Client: The target is the LPS assembly lipoprotein LptE from Arenimonas sp.

Target sequence: MRRILTVLALVLALGACGFHPRAQLLIPAEYGAMRVESGDPYDPLALGLTRALERSGNRIAGSGEPATVLKVSSQTWDTSPVSVDQFAQVREYATRYRVEFVLVGSDEKPLGEPQRIELTREYSFDQNASAGSPAEQELIRKELRRDMEAAILRRVDVLLRPKR

Starting nanobody, numbered sequentially along the chain: QVQLQESGGGLVQAGGSLRLSCAVSGSSFSVLPVGWYRQAPGKQREFVASIMGRVFTNYRDSVKGRFTISRDNAKNTVYLQMNSLKPEDTAVYYCNAKDLLAGWGENAPKYWGQGTQVTVSS

This is the structural model for those sequences.
Amino acid sequence: MRRILTVLALVLALGACGFHPRAQLLIPAEYGAMRVESGDPYDPLALGLTRALERSGNRIAGSGEPATVLKVSSQTWDTSPVSVDQFAQVREYATRYRVEFVLVGSDEKPLGEPQRIELTREYSFDQNASAGSPAEQELIRKELRRDMEAAILRRVDVLLRPKR
Amino acid sequence: QVQLQESGGGLVQAGGSLRLSCAVSGSSFSVLPVGWYRQAPGKQREFVASIMGRVFTNYRDSVKGRFTISRDNAKNTVYLQMNSLKPEDTAVYYCNAKDLLAGWGENAPKYWGQGTQVTVSS
């Protein structure tokens, strides 16, 4: 009986520490319809952000409609070696993904200051195995983009939270 | 339409300090990332420091710990405090602003000041 209660308490502690789903972002009604802009209509990040806002119940503005705009002003990818072996062969890479954005109100004025989020993933490279292959690098980029979507929306939630 | 004016340069002995100012005129100061660049004679212009908003700062490694970039939105001014100056810091210093509302990435409009001379004697 004590061992079962101990295991149950440990499971509850793990759940409380790590696996709360991110609350869906519903922006306050005074901001009206939303739009995501990045300069490329096929940008996977902008499309992903738009879908996430829509799933949260936000209305997405049509072309030319006044909107609160999440303007993705910059995206930068960088991959660099972070360790080498005794033969000067790369053993680990880091991929960094940096996004800068600003919120712009329907009056075309900024809502707060510009924001920057940078995410990093380190991964092993082994030329005798598939570690670091082009396919694995693409998977890492997709995962970083998905994490960036969540991080941006959490930041937007903080920026638009009623407070003043 | 955005204009930048540097000031605060001059001649100083090694180990001394100077504070550069970049006054920005035009609208939208709070969303303009501002950077400092420098160019010594015969060399390419190089990055020194930048600030976006009030908290996103970057520094060239050789100036970390000696230089501090800051901004005052009430005065539309960005400062570069330069301490422990070395003869290698001698250059013309330029400020630069990028208009995040008007464009994206490398295609965002950029505006440059005319520069201020900093000379560090040994």

Consultant: All structures and outcomes here are computed, and none is measured in an experiment.

Client: With the starting nanobody as the reference, what happens on changing phenylalanine 56 to leucine and alanine 102 to histidine?

Consultant: Predicted affinity falls sharply. In the reference, Phe56 in CDR2 lies against the target's Gln115 and Arg116, while Ala102 in CDR3 only grazes its Lys71. The mutant has no reliable modelled pose. Losing a flat ring against arginine could matter, as could adding bulk beside lysine, but the two cannot be separated.

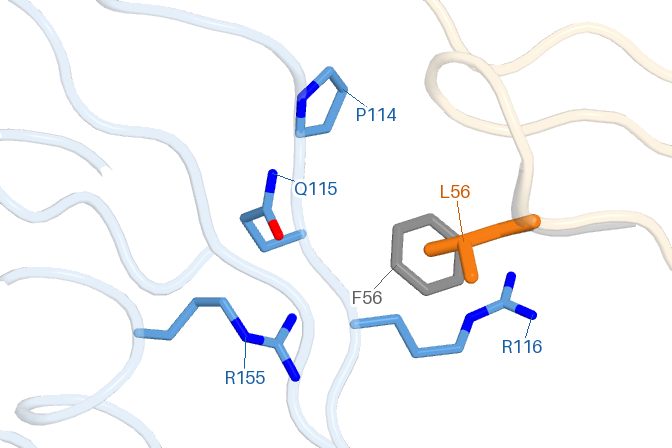
Phenylalanine 56 to leucine, overlaid on the reference pose, with the old side chain gray, the new one orange and target residues, including Gln115 and Arg116, blue. In every panel, a dashed line is a polar contact in that particular model; only those that persist from model to model count as bonds in the text.

Client: What about arginine 54 to glutamine with glycine 103 to alanine?

Consultant: This is expected to be a much weaker binder. Arg54 in CDR2 holds the target's Glu113 through a salt bridge, a backbone hydrogen bond and packing. The mutant cannot be placed confidently, but neutral glutamine cannot form that salt bridge. Alanine also restricts CDR3 where Gly103 brushed the target's Lys71.

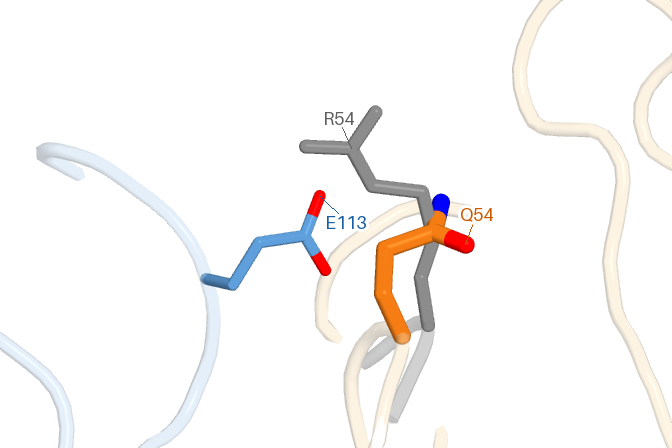
Arginine 54 to glutamine beside the target's Glu113.

Client: And proline 33 to asparagine with tryptophan 104 to phenylalanine?

Consultant: Predicted affinity rises, and this mutant becomes the reference. Trp104 in CDR3 rested on the target's Ser38, Gly39, Lys71 and Ser73 and hydrogen-bonded to the Val72 backbone. Phe104 gives up that bond and the Ser73 contact, but adds packing on Glu37 and Val72. The binder's Thr57 also gains a backbone hydrogen bond to the target's Arg116. The smaller ring may fit better, though position 33 in CDR1, which makes no lasting contact either way, could contribute through loop shape.

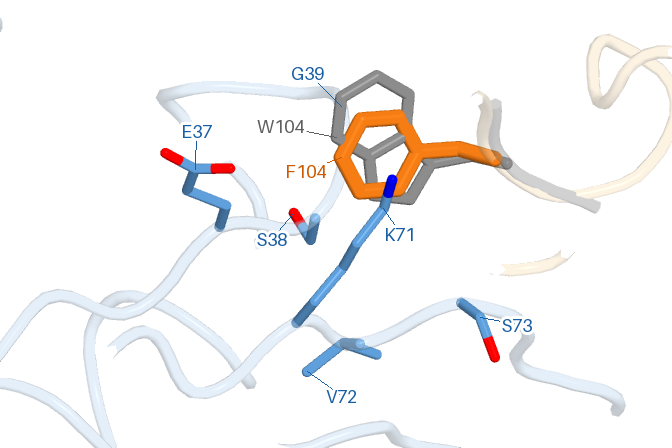
Tryptophan 104 to phenylalanine among the target's Glu37, Ser38, Gly39, Lys71, Val72 and Ser73.

Client: How do glycine 53 to arginine and leucine 100 to glycine fare?

Consultant: They are predicted to destabilize the complex severely. Gly53 in CDR2 lightly touches the target's Glu113 and Pro114, and Leu100 in CDR3 sits on that same proline. No dependable pose emerges. Arginine may crowd its site, while glycine removes a hydrophobic contact.

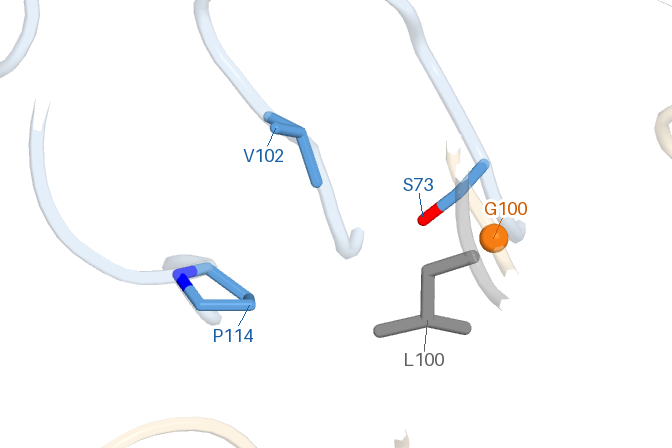
Leucine 100 to glycine, overlaid on the reference pose near the target's Ser73, Val102 and Pro114.

Client: Suppose we change arginine 54 to tyrosine and threonine 57 to tyrosine.

Consultant: The modelled interaction gets far weaker. Tyrosine cannot replace the charge that Arg54 offers the target's Glu113. Thr57 bonds to the target's Arg116 through backbone, so a ring there might disturb it indirectly. With no trustworthy pose, both explanations are inferences.

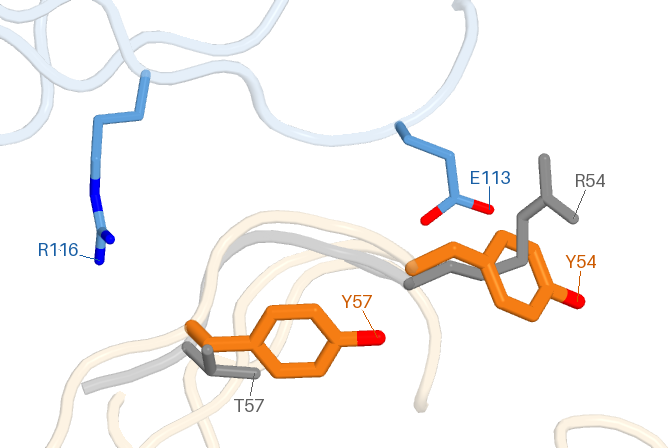
Arginine 54 to tyrosine and threonine 57 to tyrosine, with the target's Glu113 and Arg116.

Client: What do valine 31 to tyrosine and phenylalanine 104 to glutamate do?

Consultant: Predicted affinity is about unchanged, so the reference stays. Val31 in CDR1 touched the target's Pro110; Tyr31 also reaches Glu113 and Pro114 and hydrogen-bonds to the Gly112 backbone. Glu104 loses the ring's packing and puts a negative charge near the target's Glu37.

Elsewhere, the binder's Lys98 and Glu106 gain hydrogen bonds to the target's Ser73 and Ser38, and its Leu101 meets Pro110. Meanwhile, binder Met52 loses target Arg116, and binder Arg54 loses its packing and backbone bond with Glu113. Gains and losses plausibly cancel.

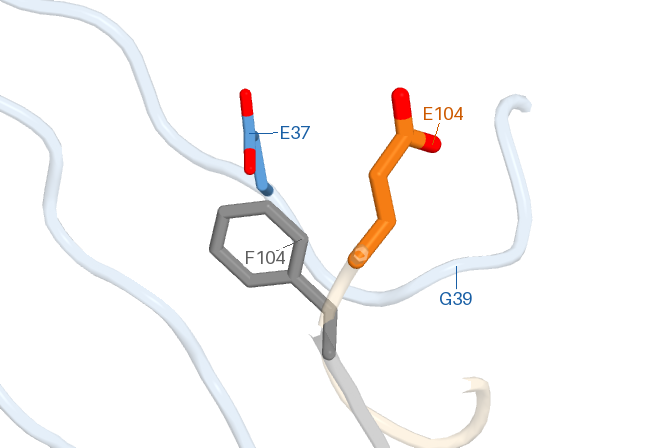
Phenylalanine 104 to glutamate near the target's Glu37 and Gly39, with the earlier binder overlaid on the new pose.

Client: And serine 30 to aspartate with glycine 53 to proline?

Consultant: That mutant comes out far behind in the prediction. Ser30 in CDR1 skims the target's Pro110 and Pro114, and Gly53 skims Glu113 and Pro114. The new arrangement is unresolved. Aspartate may be uncomfortable beside those nonpolar rings, and proline may forbid a backbone shape that glycine allows.

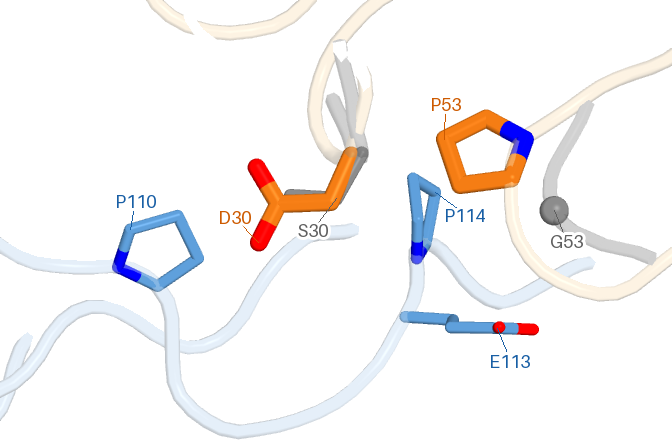
Serine 30 to aspartate and glycine 53 to proline, overlaid on the reference pose by the target's Pro110, Glu113 and Pro114.

Client: How about serine 28 to isoleucine and asparagine 58 to aspartate?

Consultant: The modelled interaction gets stronger, and both substitutions pass into the new reference. Ser28 in CDR1 had no consistent contact, whereas Ile28 rests on the target's Pro110. In CDR2, Asn58 hydrogen-bonded to the target's Arg98 and Arg116; Asp58, similar in shape but negatively charged, forms salt bridges with both. Each change suits its surroundings, so the credit cannot be divided.

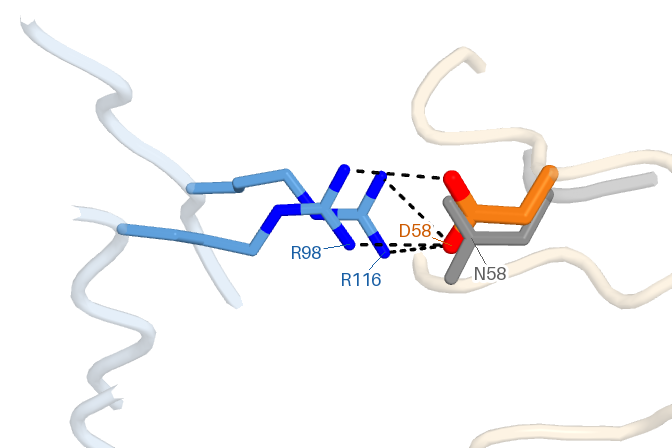
Asparagine 58 to aspartate with the target's Arg98 and Arg116.

Client: What comes of isoleucine 28 to tryptophan and leucine 100 to isoleucine?

Consultant: The prediction is roughly level, and neither is kept. Trp28 retains the target's Pro110 and extends to Lys109, while Ile100 covers Pro114 as leucine did. Both positions seem to tolerate another hydrophobic side chain, with no net reward for the extra contact.

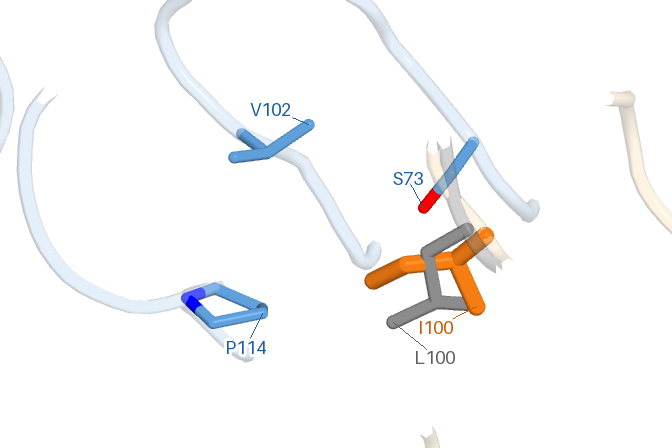
Leucine 100 to isoleucine near the target's Ser73, Val102 and Pro114.

Client: And aspartate 58 to glutamine with leucine 100 to glutamine?

Consultant: Predicted affinity falls a long way, and no convincing pose remains. Gln58 lacks the charge that paired with the target's Arg98 and Arg116. Gln100 puts a polar amide where leucine covered the target's Pro114. Either could account for the loss.

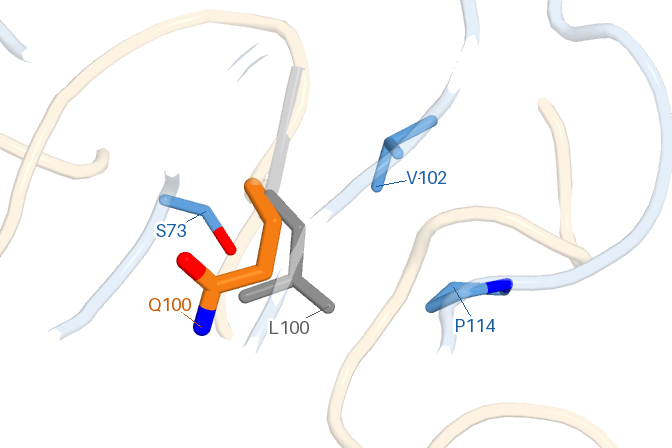
Leucine 100 to glutamine, overlaid on the reference pose near the target's Ser73, Val102 and Pro114.

Client: What is the effect of threonine 57 to isoleucine and phenylalanine 104 to tyrosine?

Consultant: Predicted affinity holds about steady, so the reference stands. Position 57 now only grazes the target's Arg116, with either side chain. Tyr104 keeps the target's Gly39 and Val72 but trades Glu37, Ser38 and Lys71 for Ser73, Ser74 and a hydrogen bond to Gln75. Nearby, binder Leu100 gains a backbone bond to target Ser73, while binder Leu101 loses its bond to Lys71 and settles on target Val102. This looks like a comparable way of seating CDR3.

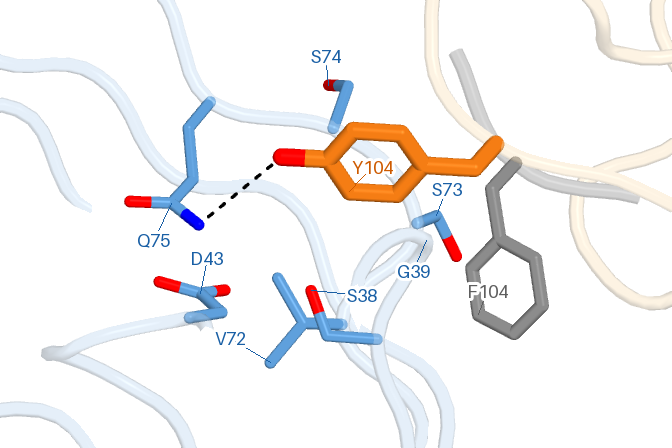
Phenylalanine 104 to tyrosine among the target's Gly39, Val72, Ser73, Ser74 and Gln75.

Client: What about arginine 54 to phenylalanine and phenylalanine 104 to proline?

Consultant: A much weaker binder is expected. Phe54 still leans on the target's Glu113, but the salt bridge and backbone hydrogen bond are gone. Pro104 touches only the target's Gly39, leaving the rest of the ring's patch uncovered. Both loops give up contacts, which probably explains the size of the loss.

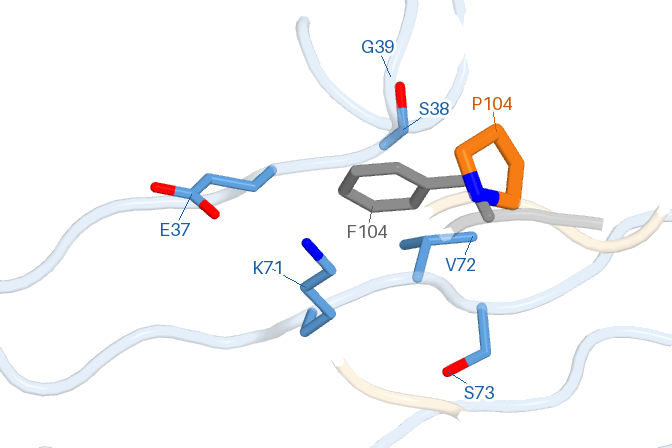
Phenylalanine 104 to proline by the target's Glu37, Ser38, Gly39, Lys71 and Val72.

Client: And leucine 101 to aspartate with glycine 103 to glutamine?

Consultant: The pair is predicted to destabilize the complex greatly. Leu101 in CDR3 makes a backbone hydrogen bond to the target's Lys71, and Gly103 just reaches that residue. Aspartate might seem a good partner for lysine, yet the mutant finds no credible pose. The old contacts do not explain this, though a changed loop shape might.

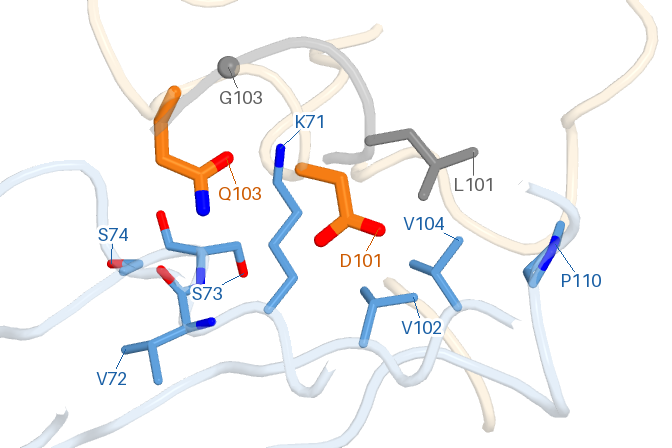
Leucine 101 to aspartate and glycine 103 to glutamine, overlaid on the reference pose near the target's Lys71, Val72 and Ser73.

Client: How do methionine 52 to tyrosine and arginine 54 to lysine compare?

Consultant: They come out behind in the prediction. Met52 in CDR2 spans the target's Glu100, Pro114, Gln115 and Arg116. Tyr52 loses Arg116 but adds a hydrogen bond to the target's Phe101 backbone. Lys54, although still positive, only packs against Glu113, without the salt bridge or backbone bond. The binder's Leu100 also leaves Pro114. Charge alone may not reproduce arginine's reach and geometry, though tyrosine could share the blame.

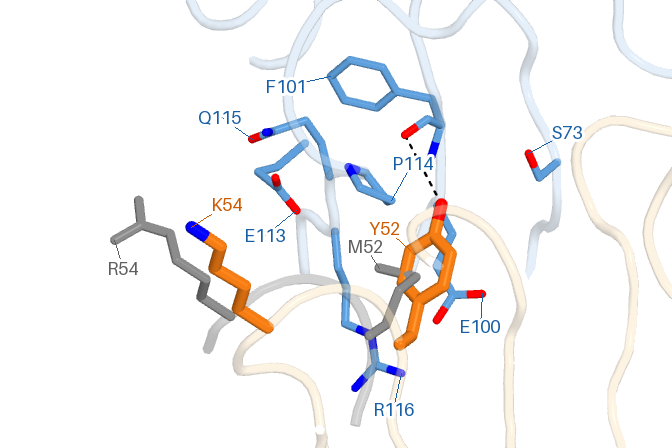
Methionine 52 to tyrosine and arginine 54 to lysine, with the target's Glu100, Phe101 and Glu113 through Arg116.

Client: What happens with arginine 54 to proline and phenylalanine 104 to tryptophan?

Consultant: Predicted affinity falls. Pro54 keeps only packing on the target's Glu113. Trp104 covers much the same patch as phenylalanine, exchanging the target's Val72 for Ser73. The lost polar contacts at position 54 are the more visible cause, but neither substitution is isolated.

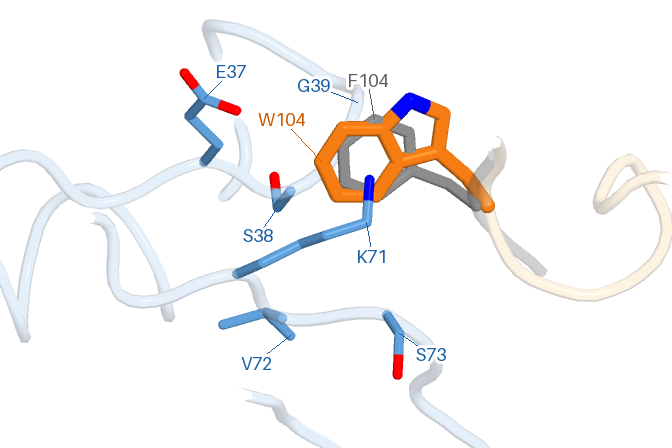
Phenylalanine 104 to tryptophan among the target's Glu37, Ser38, Gly39, Lys71, Val72 and Ser73.

Client: And glycine 53 to isoleucine with glycine 105 to tyrosine?

Consultant: The modelled interaction gets much weaker, leaving the pose uncertain. Gly53 sits by the target's Glu113 and Pro114, and Gly105 in CDR3 forms a backbone-to-backbone hydrogen bond with its Ser73. Bulky side chains could obstruct either close approach.

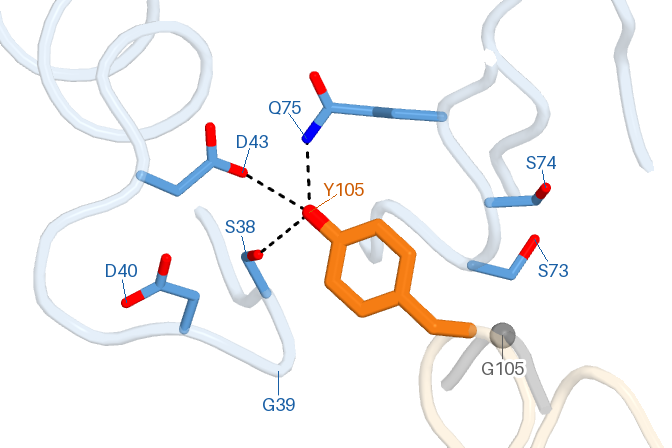
Glycine 105 to tyrosine near the target's Gly39, Asp40, Ser73 and Ser74.

Client: What about glycine 53 to phenylalanine with phenylalanine 104 to tryptophan?

Consultant: This mutant lands far behind in the prediction, with no secure pose. Tryptophan at 104 has fitted the patch around the target's Gly39 and Lys71 in other designs. Suspicion therefore falls on Phe53, a large ring where glycine barely met the target's Glu113 and Pro114.

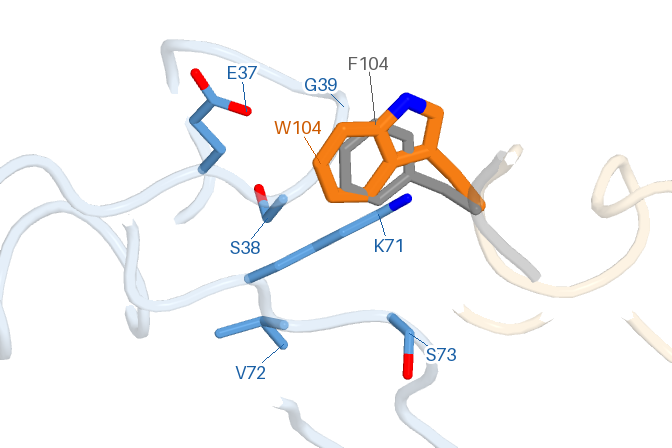
Phenylalanine 104 to tryptophan by the target's Ser38, Gly39, Lys71 and Ser73.

Client: Which design is best overall?

Consultant: It combines serine 28 to isoleucine, proline 33 to asparagine, asparagine 58 to aspartate and tryptophan 104 to phenylalanine. It is expected to be a much stronger binder than the start, although its modelled interface is only moderately confident.

Its sequence is: QVQLQESGGGLVQAGGSLRLSCAVSGSIFSVLNVGWYRQAPGKQREFVASIMGRVFTDYRDSVKGRFTISRDNAKNTVYLQMNSLKPEDTAVYYCNAKDLLAGFGENAPKYWGQGTQVTVSS

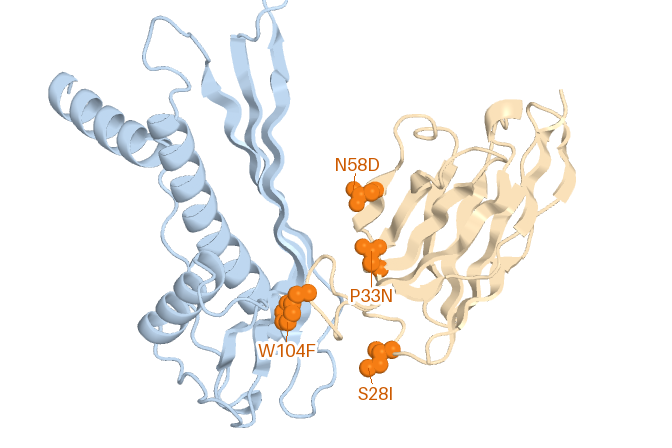
The final complex, with the target pale blue, the binder pale orange and side chains that differ from the start as orange spheres.

Client: What does this target want from a binder?

Consultant: The predictions favor matched charges in CDR2: Arg54 against the target's Glu113, which the binder's framework Asn73 also hydrogen-bonds, and Asp58 against the target's Arg98 and Arg116. Binder Met52 and Phe56 supply packing along the target's Gln115 and Arg116.

They also favor hydrophobic cover for the target's prolines, with binder Ile28 and Val31 on Pro110, and leucine or isoleucine at binder position 100 on Pro114. In CDR3, Leu101 and Gly105 make backbone bonds to the target's Lys71 and Ser73. Phenylalanine suits binder position 104, though tyrosine and even glutamate appear in mutants that draw level.

The predictions disfavor replacing the binder's Arg54 or its glycines at 53, 103 and 105, putting glycine or glutamine at 100, and putting proline at 104. Every substitution came paired with another, so the repeated losses at positions 53 and 54 are the firmest warnings.